# Side-chain replacements in a minibinder against a Mur ligase domain

The surface covered by the binder comprised a helix near the target's C-terminus, its N-terminal segment, and a neighbouring strand and loops. The target was a Mur ligase C-terminal domain-containing protein from Alphaproteobacteria, which the 75-residue binder met mainly through its own helices 2 and 3. All structures and binding effects described here were computed, not measured.

Target sequence: MQRLPPGPLVGRAPEGTEVWLDGGHNTAGGAAVAAALGELEERYARPLVLIVGMLGTKDVTGFLAHFVGLAREVVAVPVPGNDAALPAHMVAAAASALGLTASVAPDVATALHGLNTYPLSPEPRILICGSLYLAGAVLAENLSPPA

Starting binder sequence: DEEDEEDEEDEEARQFYRLMMKLLEYIKEAKKEKNESFSEEEKEMIRIIIKMLKKYGKDIDLDEEDLEELEELLQ

The two are predicted to dock like this:
Amino acid sequence: MQRLPPGPLVGRAPEGTEVWLDGGHNTAGGAAVAAALGELEERYARPLVLIVGMLGTKDVTGFLAHFVGLAREVVAVPVPGNDAALPAHMVAAAASALGLTASVAPDVATALHGLNTYPLSPEPRILICGSLYLAGAVLAENLSPPA
Amino acid sequence: DEEDEEDEEDEEARQFYRLMMKLLEYIKEAKKEKNESFSEEEKEMIRIIIKMLKKYGKDIDLDEEDLEELEELLQ
Repeated sequence: MQRLPPGPLVGRAPEGTEVWLDGGHNTAGGAAVAAALGELEERYARPLVLIVGMLGTKDVTGFLAHFVGLAREVVAVPVPGNDAALPAHMVAAAASALGLTASVAPDVATALHGLNTYPLSPEPRILICGSLYLAGAVLAENLSPPA
Repeated sequence: DEEDEEDEEDEEARQFYRLMMKLLEYIKEAKKEKNESFSEEEKEMIRIIIKMLKKYGKDIDLDEEDLEELEELLQ
């Protein structure tokens, strides 16, 4: 789990937001990430928002279950560049079935920008997770080409 | 089937590797064309990418020369 520095993608989020990235997508990966987030919350508590995109071959419910009681909400997004991706509305439905507050966004940038429309206090901790395909797209978007 | 899932994980890691290598080559060429150095934020992004390539690339045949080239970008 890596905290992203300022960049074109991170700049879409509300000011003061922590933006974290992980490529984990299975039950063991979800457990490890949830444990790390729990430790961060003990040091400095922030509302946790997940931005999740997952492949249809993964145990989406098992991954998301680790965040019940930890995440304030889940924003489901498509996974770019992979036809095996689970539609975002199905990821959101799985989150809702676990009792998590869930919504859908068309991409990560929109999900981040959308948080400006309902400011959280203190400023949220955001984790982008669920697929290494998604992580790659996020890294590419946040690494600015030279202007 | 676990075998199918493991093949999907290997392919996911290979696509991540290809995407990251293409991205970094593009940025390197763009910097060279403008005669610019990487910013501290860009270097931190490169460090993150290297960490993720090492973490998720363990089960695929990573080219050590590629990783060495990436680490040279930080110097």

Each trial was compared with the working design, the best obtained up to that point. Residues belong to the binder unless assigned to the target.

(1) With Glu9Lys/Met45Phe, the modelled interface deteriorated sharply. Loop residue Glu9 had hydrogen-bonded to target His25 and formed a salt bridge with target Lys58; lysine kept neither, possibly through charge repulsion. Phe45 in helix 3 retained methionine's partners, although its share of the loss was not isolated.

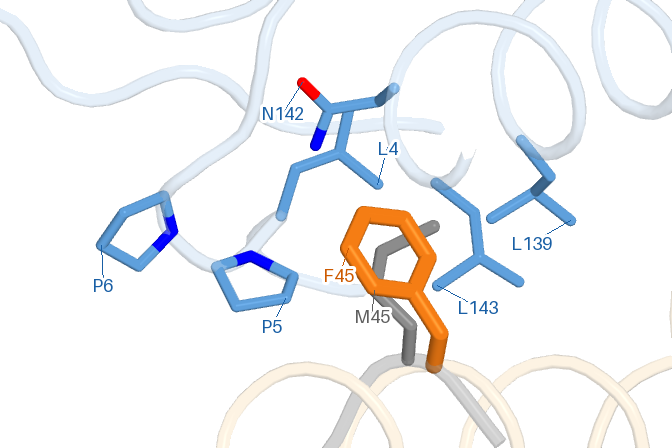
Met45Phe near target Pro5, Leu139 and Leu143, with the old side chain gray, the new one orange and target residues blue. Throughout, dashed lines are the polar contacts of just the one model drawn; the discussion ignores those that don't recur across predictions.

(2) Glu5Tyr/Glu12Tyr/Glu41Phe/Met52Tyr caused a large deterioration of the modelled interface, and the binder could not be placed reliably. Glu12 in helix 2 had hydrogen-bonded to target Ser131 and the backbone of target Leu132 and Tyr133. Such a helix start suits a carboxylate, which tyrosine probably could not mimic.

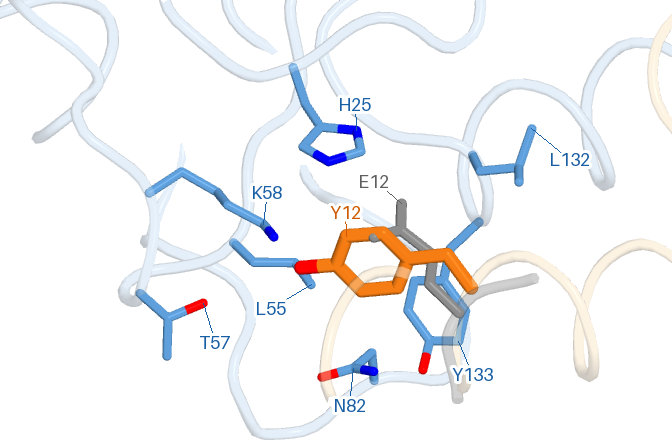
Glu12Tyr laid onto the earlier pose, near target His25, Leu132 and Tyr133.

(3) The modelled interface deteriorated severely with Glu8Asp/Glu12Arg/Phe16Leu/Lys34Leu, leaving no dependable pose. Arginine reversed the charge at position 12, while leucine shrank the helix 2 side chain that had covered target Leu132, Gly136 and Leu139. Either could have contributed.

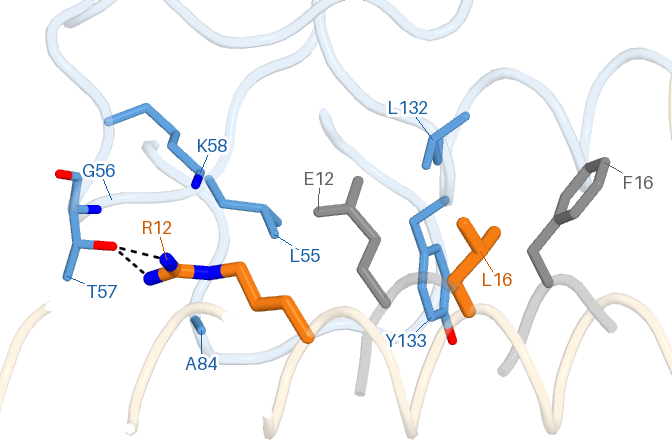
Glu12Arg/Phe16Leu with target Lys58, Leu132 and Tyr133.

(4) After Glu41Val/Glu42Leu/Met45Trp/Tyr56Thr, all in helix 3, the modelled interface deteriorated greatly and its geometry became uncertain. Threonine was probably too short to reproduce the hydrogen bonds from Tyr56 to the backbone of target Gly23 and Gly24, and tryptophan may have crowded the Met45 site.

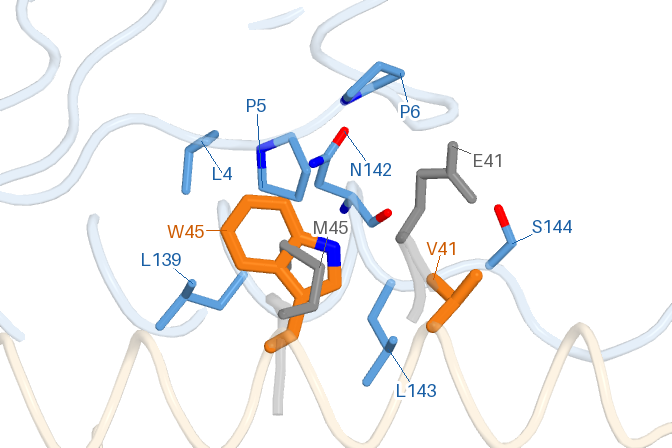
Met45Trp/Glu41Val laid onto the earlier pose, near target Pro5, Pro6 and Leu143.

(5) Glu8Val/Met52Gln made the modelled interface deteriorate. Loop position 8 lost its contact with target Leu55, and position 52 in helix 3 no longer rested against target Leu21 and Leu139. A new salt bridge from Lys55 to target Asp22 apparently did not make up for the lost packing.

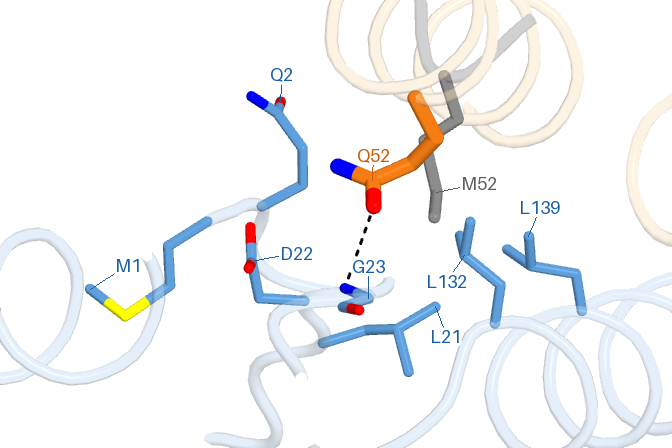
Met52Gln among target Gln2, Leu21 and Leu139.

(6) The modelled interface also deteriorated with Met52Asn/Lys55Trp. Asn52 exchanged hydrophobic packing for a hydrogen bond to target Gln2, and Trp55 found no lasting partner. Together with trial 5, this suggested that position 52 needed a nonpolar side chain.

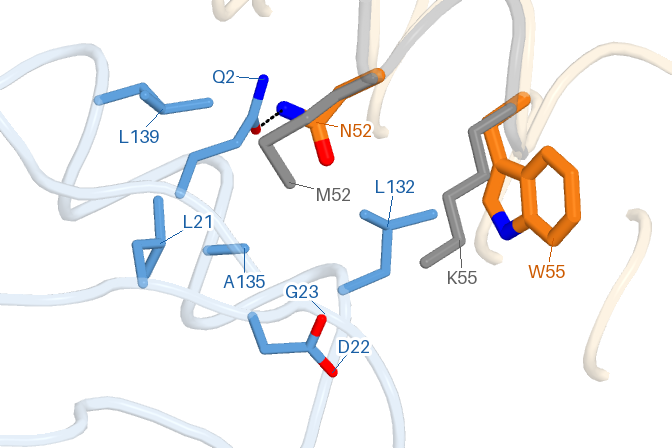
Met52Asn/Lys55Trp near target Gln2, Leu21 and Asp22.

(7) Leu23Lys/Glu36Gln/Ile49Val/Met52Lys brought a severe deterioration of the modelled interface, with no trustworthy placement. Leu23 in helix 2 had lain against target Ala140 and Leu143. Both lysines thus put charge at hydrophobic contacts, where shedding water would probably be costly.

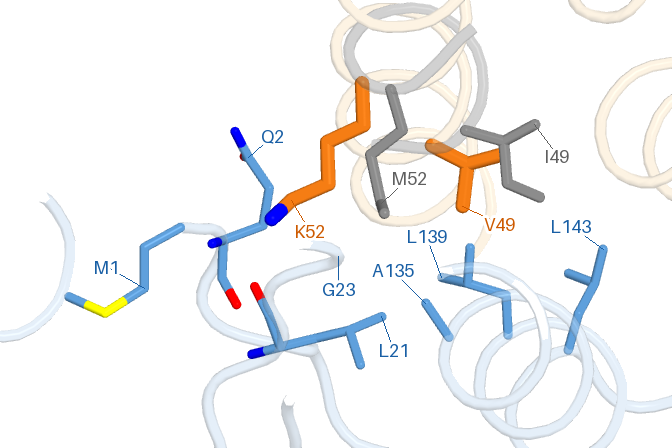
Met52Lys/Ile49Val laid onto the earlier pose, near target Leu21 and Leu139.

(8) With Glu12Pro/Ala13Gln/Glu44Arg/Ile49Val, the modelled interface deteriorated. Pro12 still touched target Tyr133 but made none of glutamate's hydrogen bonds, and the shorter Val49 only grazed target Leu139. These losses seemingly outweighed new packing between Gln13 and target Leu132.

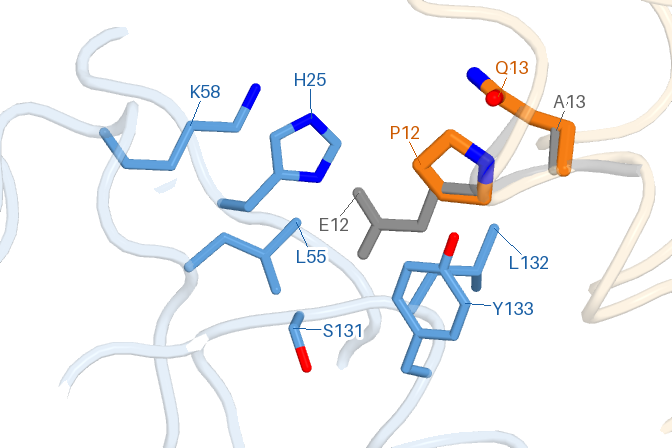
Glu12Pro/Ala13Gln beside target Ser131, Leu132 and Tyr133.

(9) Glu44Lys/Leu67Ile left the modelled interface essentially unchanged and was not retained. Lys44 in helix 3 lay against target Pro5 as glutamate had, suggesting that charge mattered little there. Position 67 in helix 4 made no persistent target contact in either form.

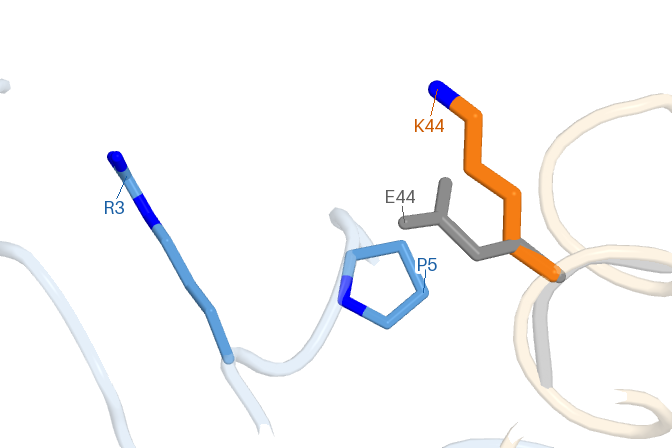
Glu44Lys beside target Arg3 and Pro5.

(10) The modelled interface deteriorated sharply with Glu5Leu/Gln15Asp/Phe16Leu/Leu19Trp. Phe16 and Leu19 had both covered target Gly136, where the absence of a side chain allows close approach. Shrinking one and enlarging the other may have spoiled the fit, but the pose was too uncertain to show this.

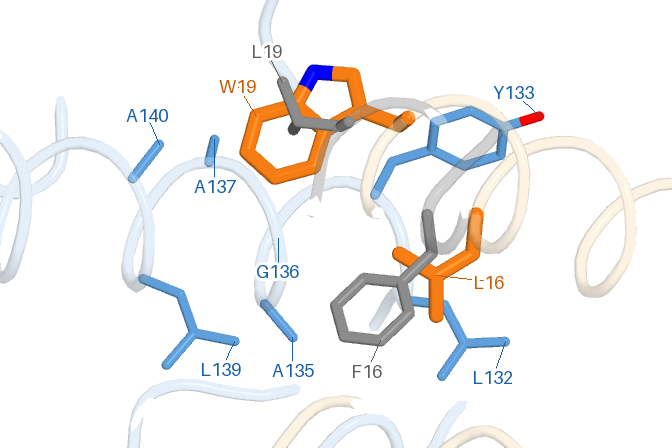
Phe16Leu/Leu19Trp with target Leu132, Gly136 and Leu139.

(11) Under Met20Trp/Met45Gln, the modelled interface deteriorated greatly, and no reliable pose emerged. The two methionines had converged on target Leu139 from helices 2 and 3. Added bulk on one side and polarity on the other plausibly disrupted this hydrophobic cluster.

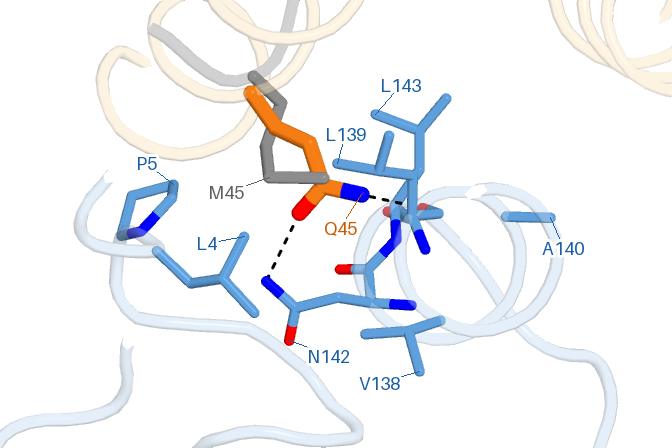
Met45Gln with target Pro5, Leu139 and Leu143.

(12) With Gln15Asp/Leu19Phe/Leu23Val/Glu41Tyr, the modelled interface improved, and this variant became the working design. Whereas Glu41 had touched only target Pro6, Tyr41 lay along target Pro5, Pro6 and Gly7 and hydrogen-bonded to the side chain and backbone of target Asn142. An aromatic ring suits proline-rich surfaces, and a hydroxyl can both donate and accept hydrogen bonds. In helix 2, Asp15 gained a hydrogen bond to target Tyr133, Phe19 extended to target Ala140, and Val23 lost contact with target Leu143. No single replacement could be credited.

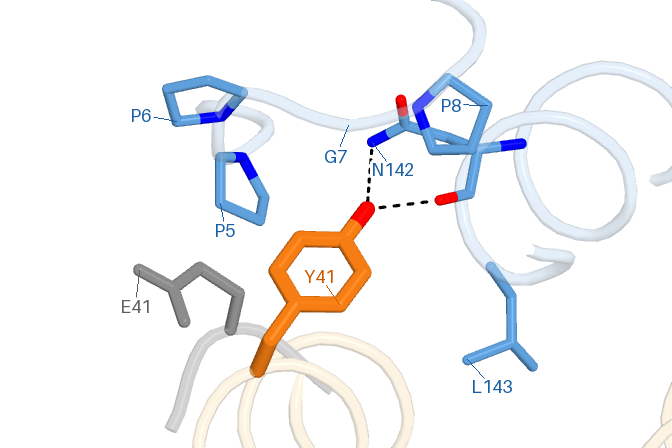
Glu41Tyr beside target Pro5, Pro6, Gly7 and Asn142.

(13) Phe16Arg/Ile48Thr made the modelled interface deteriorate severely, and the binder adopted a different pose. Arg16 merely brushed target Gln2, while position 48 moved from target Gln2 and Leu4 to target Ala140. The hydrophobic patch beneath Phe16 probably could not accommodate a charge.

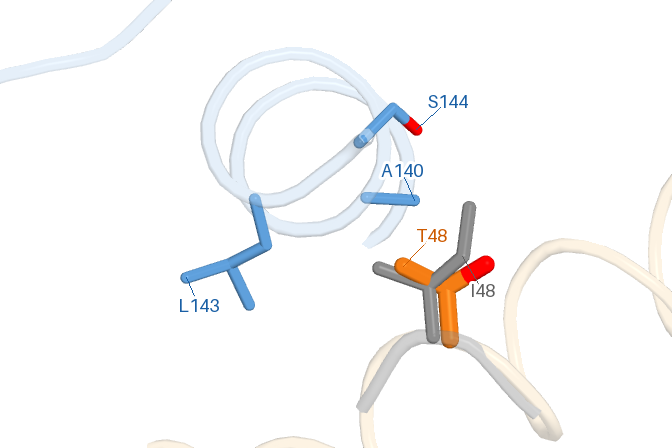
Ile48Thr near target Ala140 and Leu143, with the old binder laid onto the new pose.

(14) A large deterioration of the modelled interface followed Glu12Phe/Phe16Val, leaving the pose unresolved. In the working design, Glu12 formed a salt bridge with target Lys58 and a hydrogen bond to the backbone of target Leu132. Phenylalanine could supply neither, and Val16 presumably covered less of the target helix.

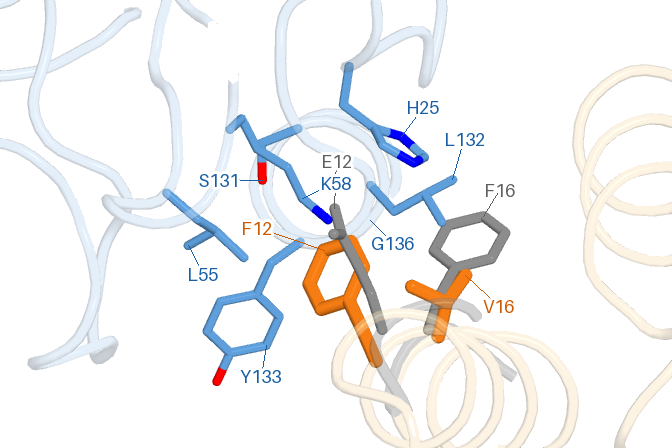
Glu12Phe/Phe16Val with target Lys58, Leu132 and Gly136.

(15) The modelled interface deteriorated greatly with Phe16Met/Phe19Leu. In an altered pose, both positions left target Gly136: Met16 met target Gln2 and Leu139, and Leu19 met target Leu21 and Leu139. Since Leu19 had been compatible with the starting pose, loss of the ring at position 16 was the likelier cause.

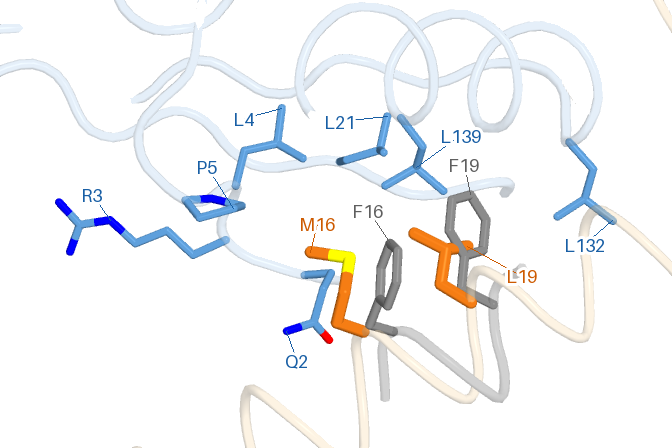
Phe16Met/Phe19Leu near target Gln2, Leu21 and Leu139, with the old binder laid onto the new pose.

(16) After Glu3Gln/Glu9Asp, the modelled interface improved, and both replacements entered the working design. Neither new residue contacted the target steadily, and position 9 gave up a hydrogen bond to target Asn26. Glu12 gained one to target His25, but the contacts did not otherwise explain the result.

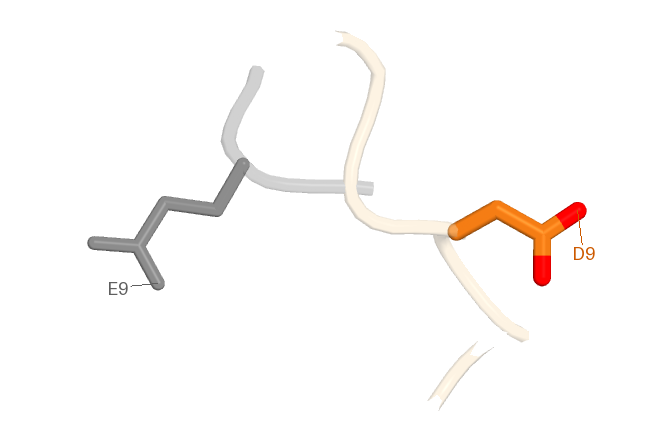
Glu9Asp with the old binder laid onto the new pose and no target residue close enough to draw.

(17) Glu11Asp/Phe19Trp/Leu24Trp/Tyr56Val made the modelled interface deteriorate sharply. Val56 still touched target Leu132 but lacked tyrosine's hydrogen bonds to target Asp22, Gly23 and Gly24. Trp19 shifted toward target Tyr133 and Ala137, both it and Val23 lost target Ala140, and Trp24 had no steady partner. Lost polar anchoring and excess bulk may both have mattered.

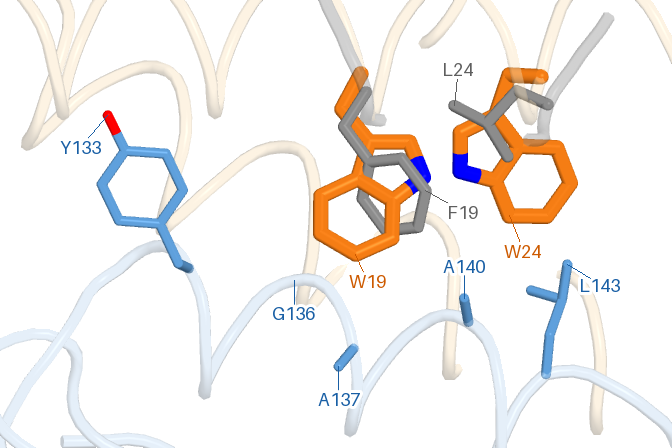
Phe19Trp/Leu24Trp with target Tyr133, Gly136, Ala140 and Leu143.

(18) With Glu42Arg/Met45Asn, the modelled interface deteriorated. Arg42 hydrogen-bonded to the backbone of target Leu143, and Asn45 to target Asn142 and the backbone of target Leu139. However, position 45 stopped packing against that leucine, Tyr41 lost two interactions with the target, and Glu12 lost its bond to target His25. The new polar contacts apparently did not compensate.

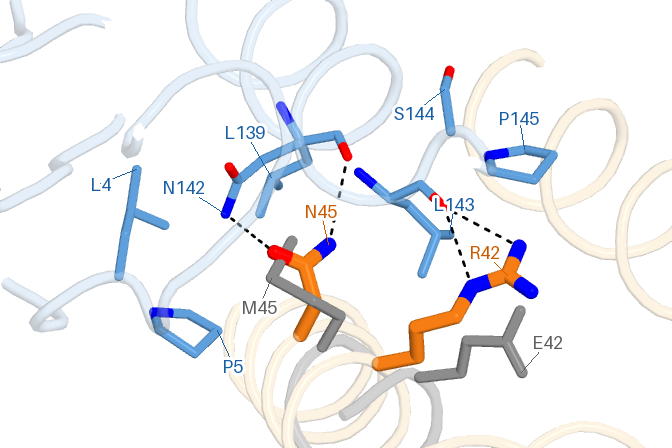
Met45Asn/Glu42Arg near target Leu139, Asn142 and Leu143.

(19) The modelled interface deteriorated with Asp10Glu/Asp15Gln/Met21Leu/Leu67Ile. Gln15 stayed against target Tyr133 but lost aspartate's hydrogen bond, and the bond from Glu12 to target His25 also disappeared. The other replaced positions made no steady target contact, which pointed to position 15 without isolating it.

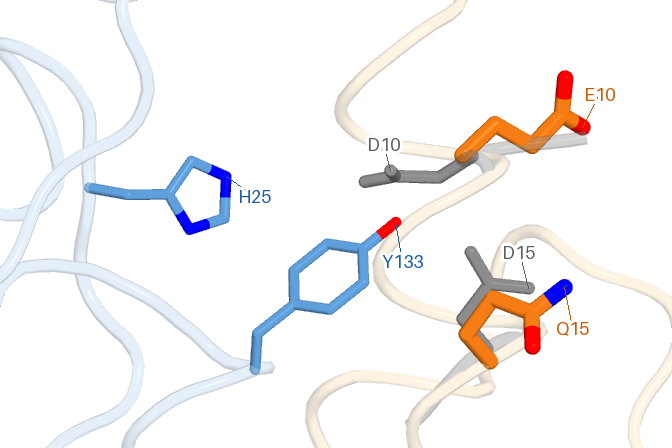
Asp15Gln/Asp10Glu with target His25 and Tyr133.

The best design overall came from trial 16 and carried Glu3Gln/Glu9Asp/Gln15Asp/Leu19Phe/Leu23Val/Glu41Tyr. Its modelled interface improved on that of the starting design and was predicted with confidence.

Final binder sequence: DEQDEEDEDDEEARDFYRFMMKVLEYIKEAKKEKNESFSEYEKEMIRIIIKMLKKYGKDIDLDEEDLEELEELLQ

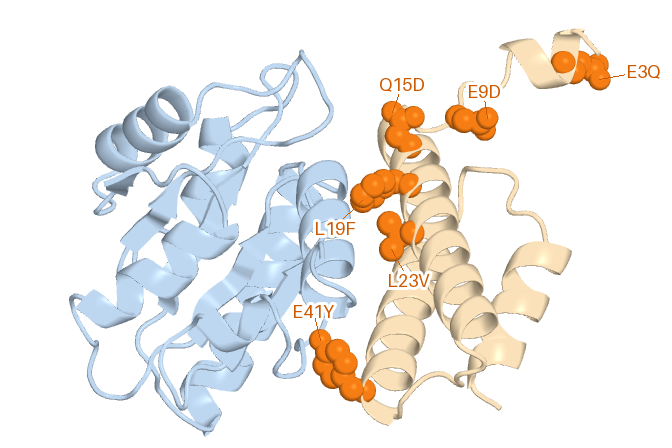
The final complex, with the target pale blue, the binder pale orange and side chains that differ from the start as orange spheres.

The predictions favored a binder that enclosed target Gly136 and Leu139 in well-fitted nonpolar side chains: Phe16, Phe19 and Met20 from helix 2, and Met45, Ile49 and Met52 from helix 3. Around this core, they favored carboxylates at position 12, facing target His25, Lys58 and the helix start, and at position 15, facing target Tyr133. Tyrosines combined packing with hydrogen bonding at position 41, beside target Pro5 to Gly7 and Asn142, and at position 56, beside target Asp22 to Gly24.

The predictions disfavored replacing Glu12, Phe16 or Tyr56, putting polar or bulky aromatic residues at positions 45 and 52, and placing tryptophan at 19 or 20. Because every trial combined replacements, these preferences for individual positions remained inferences.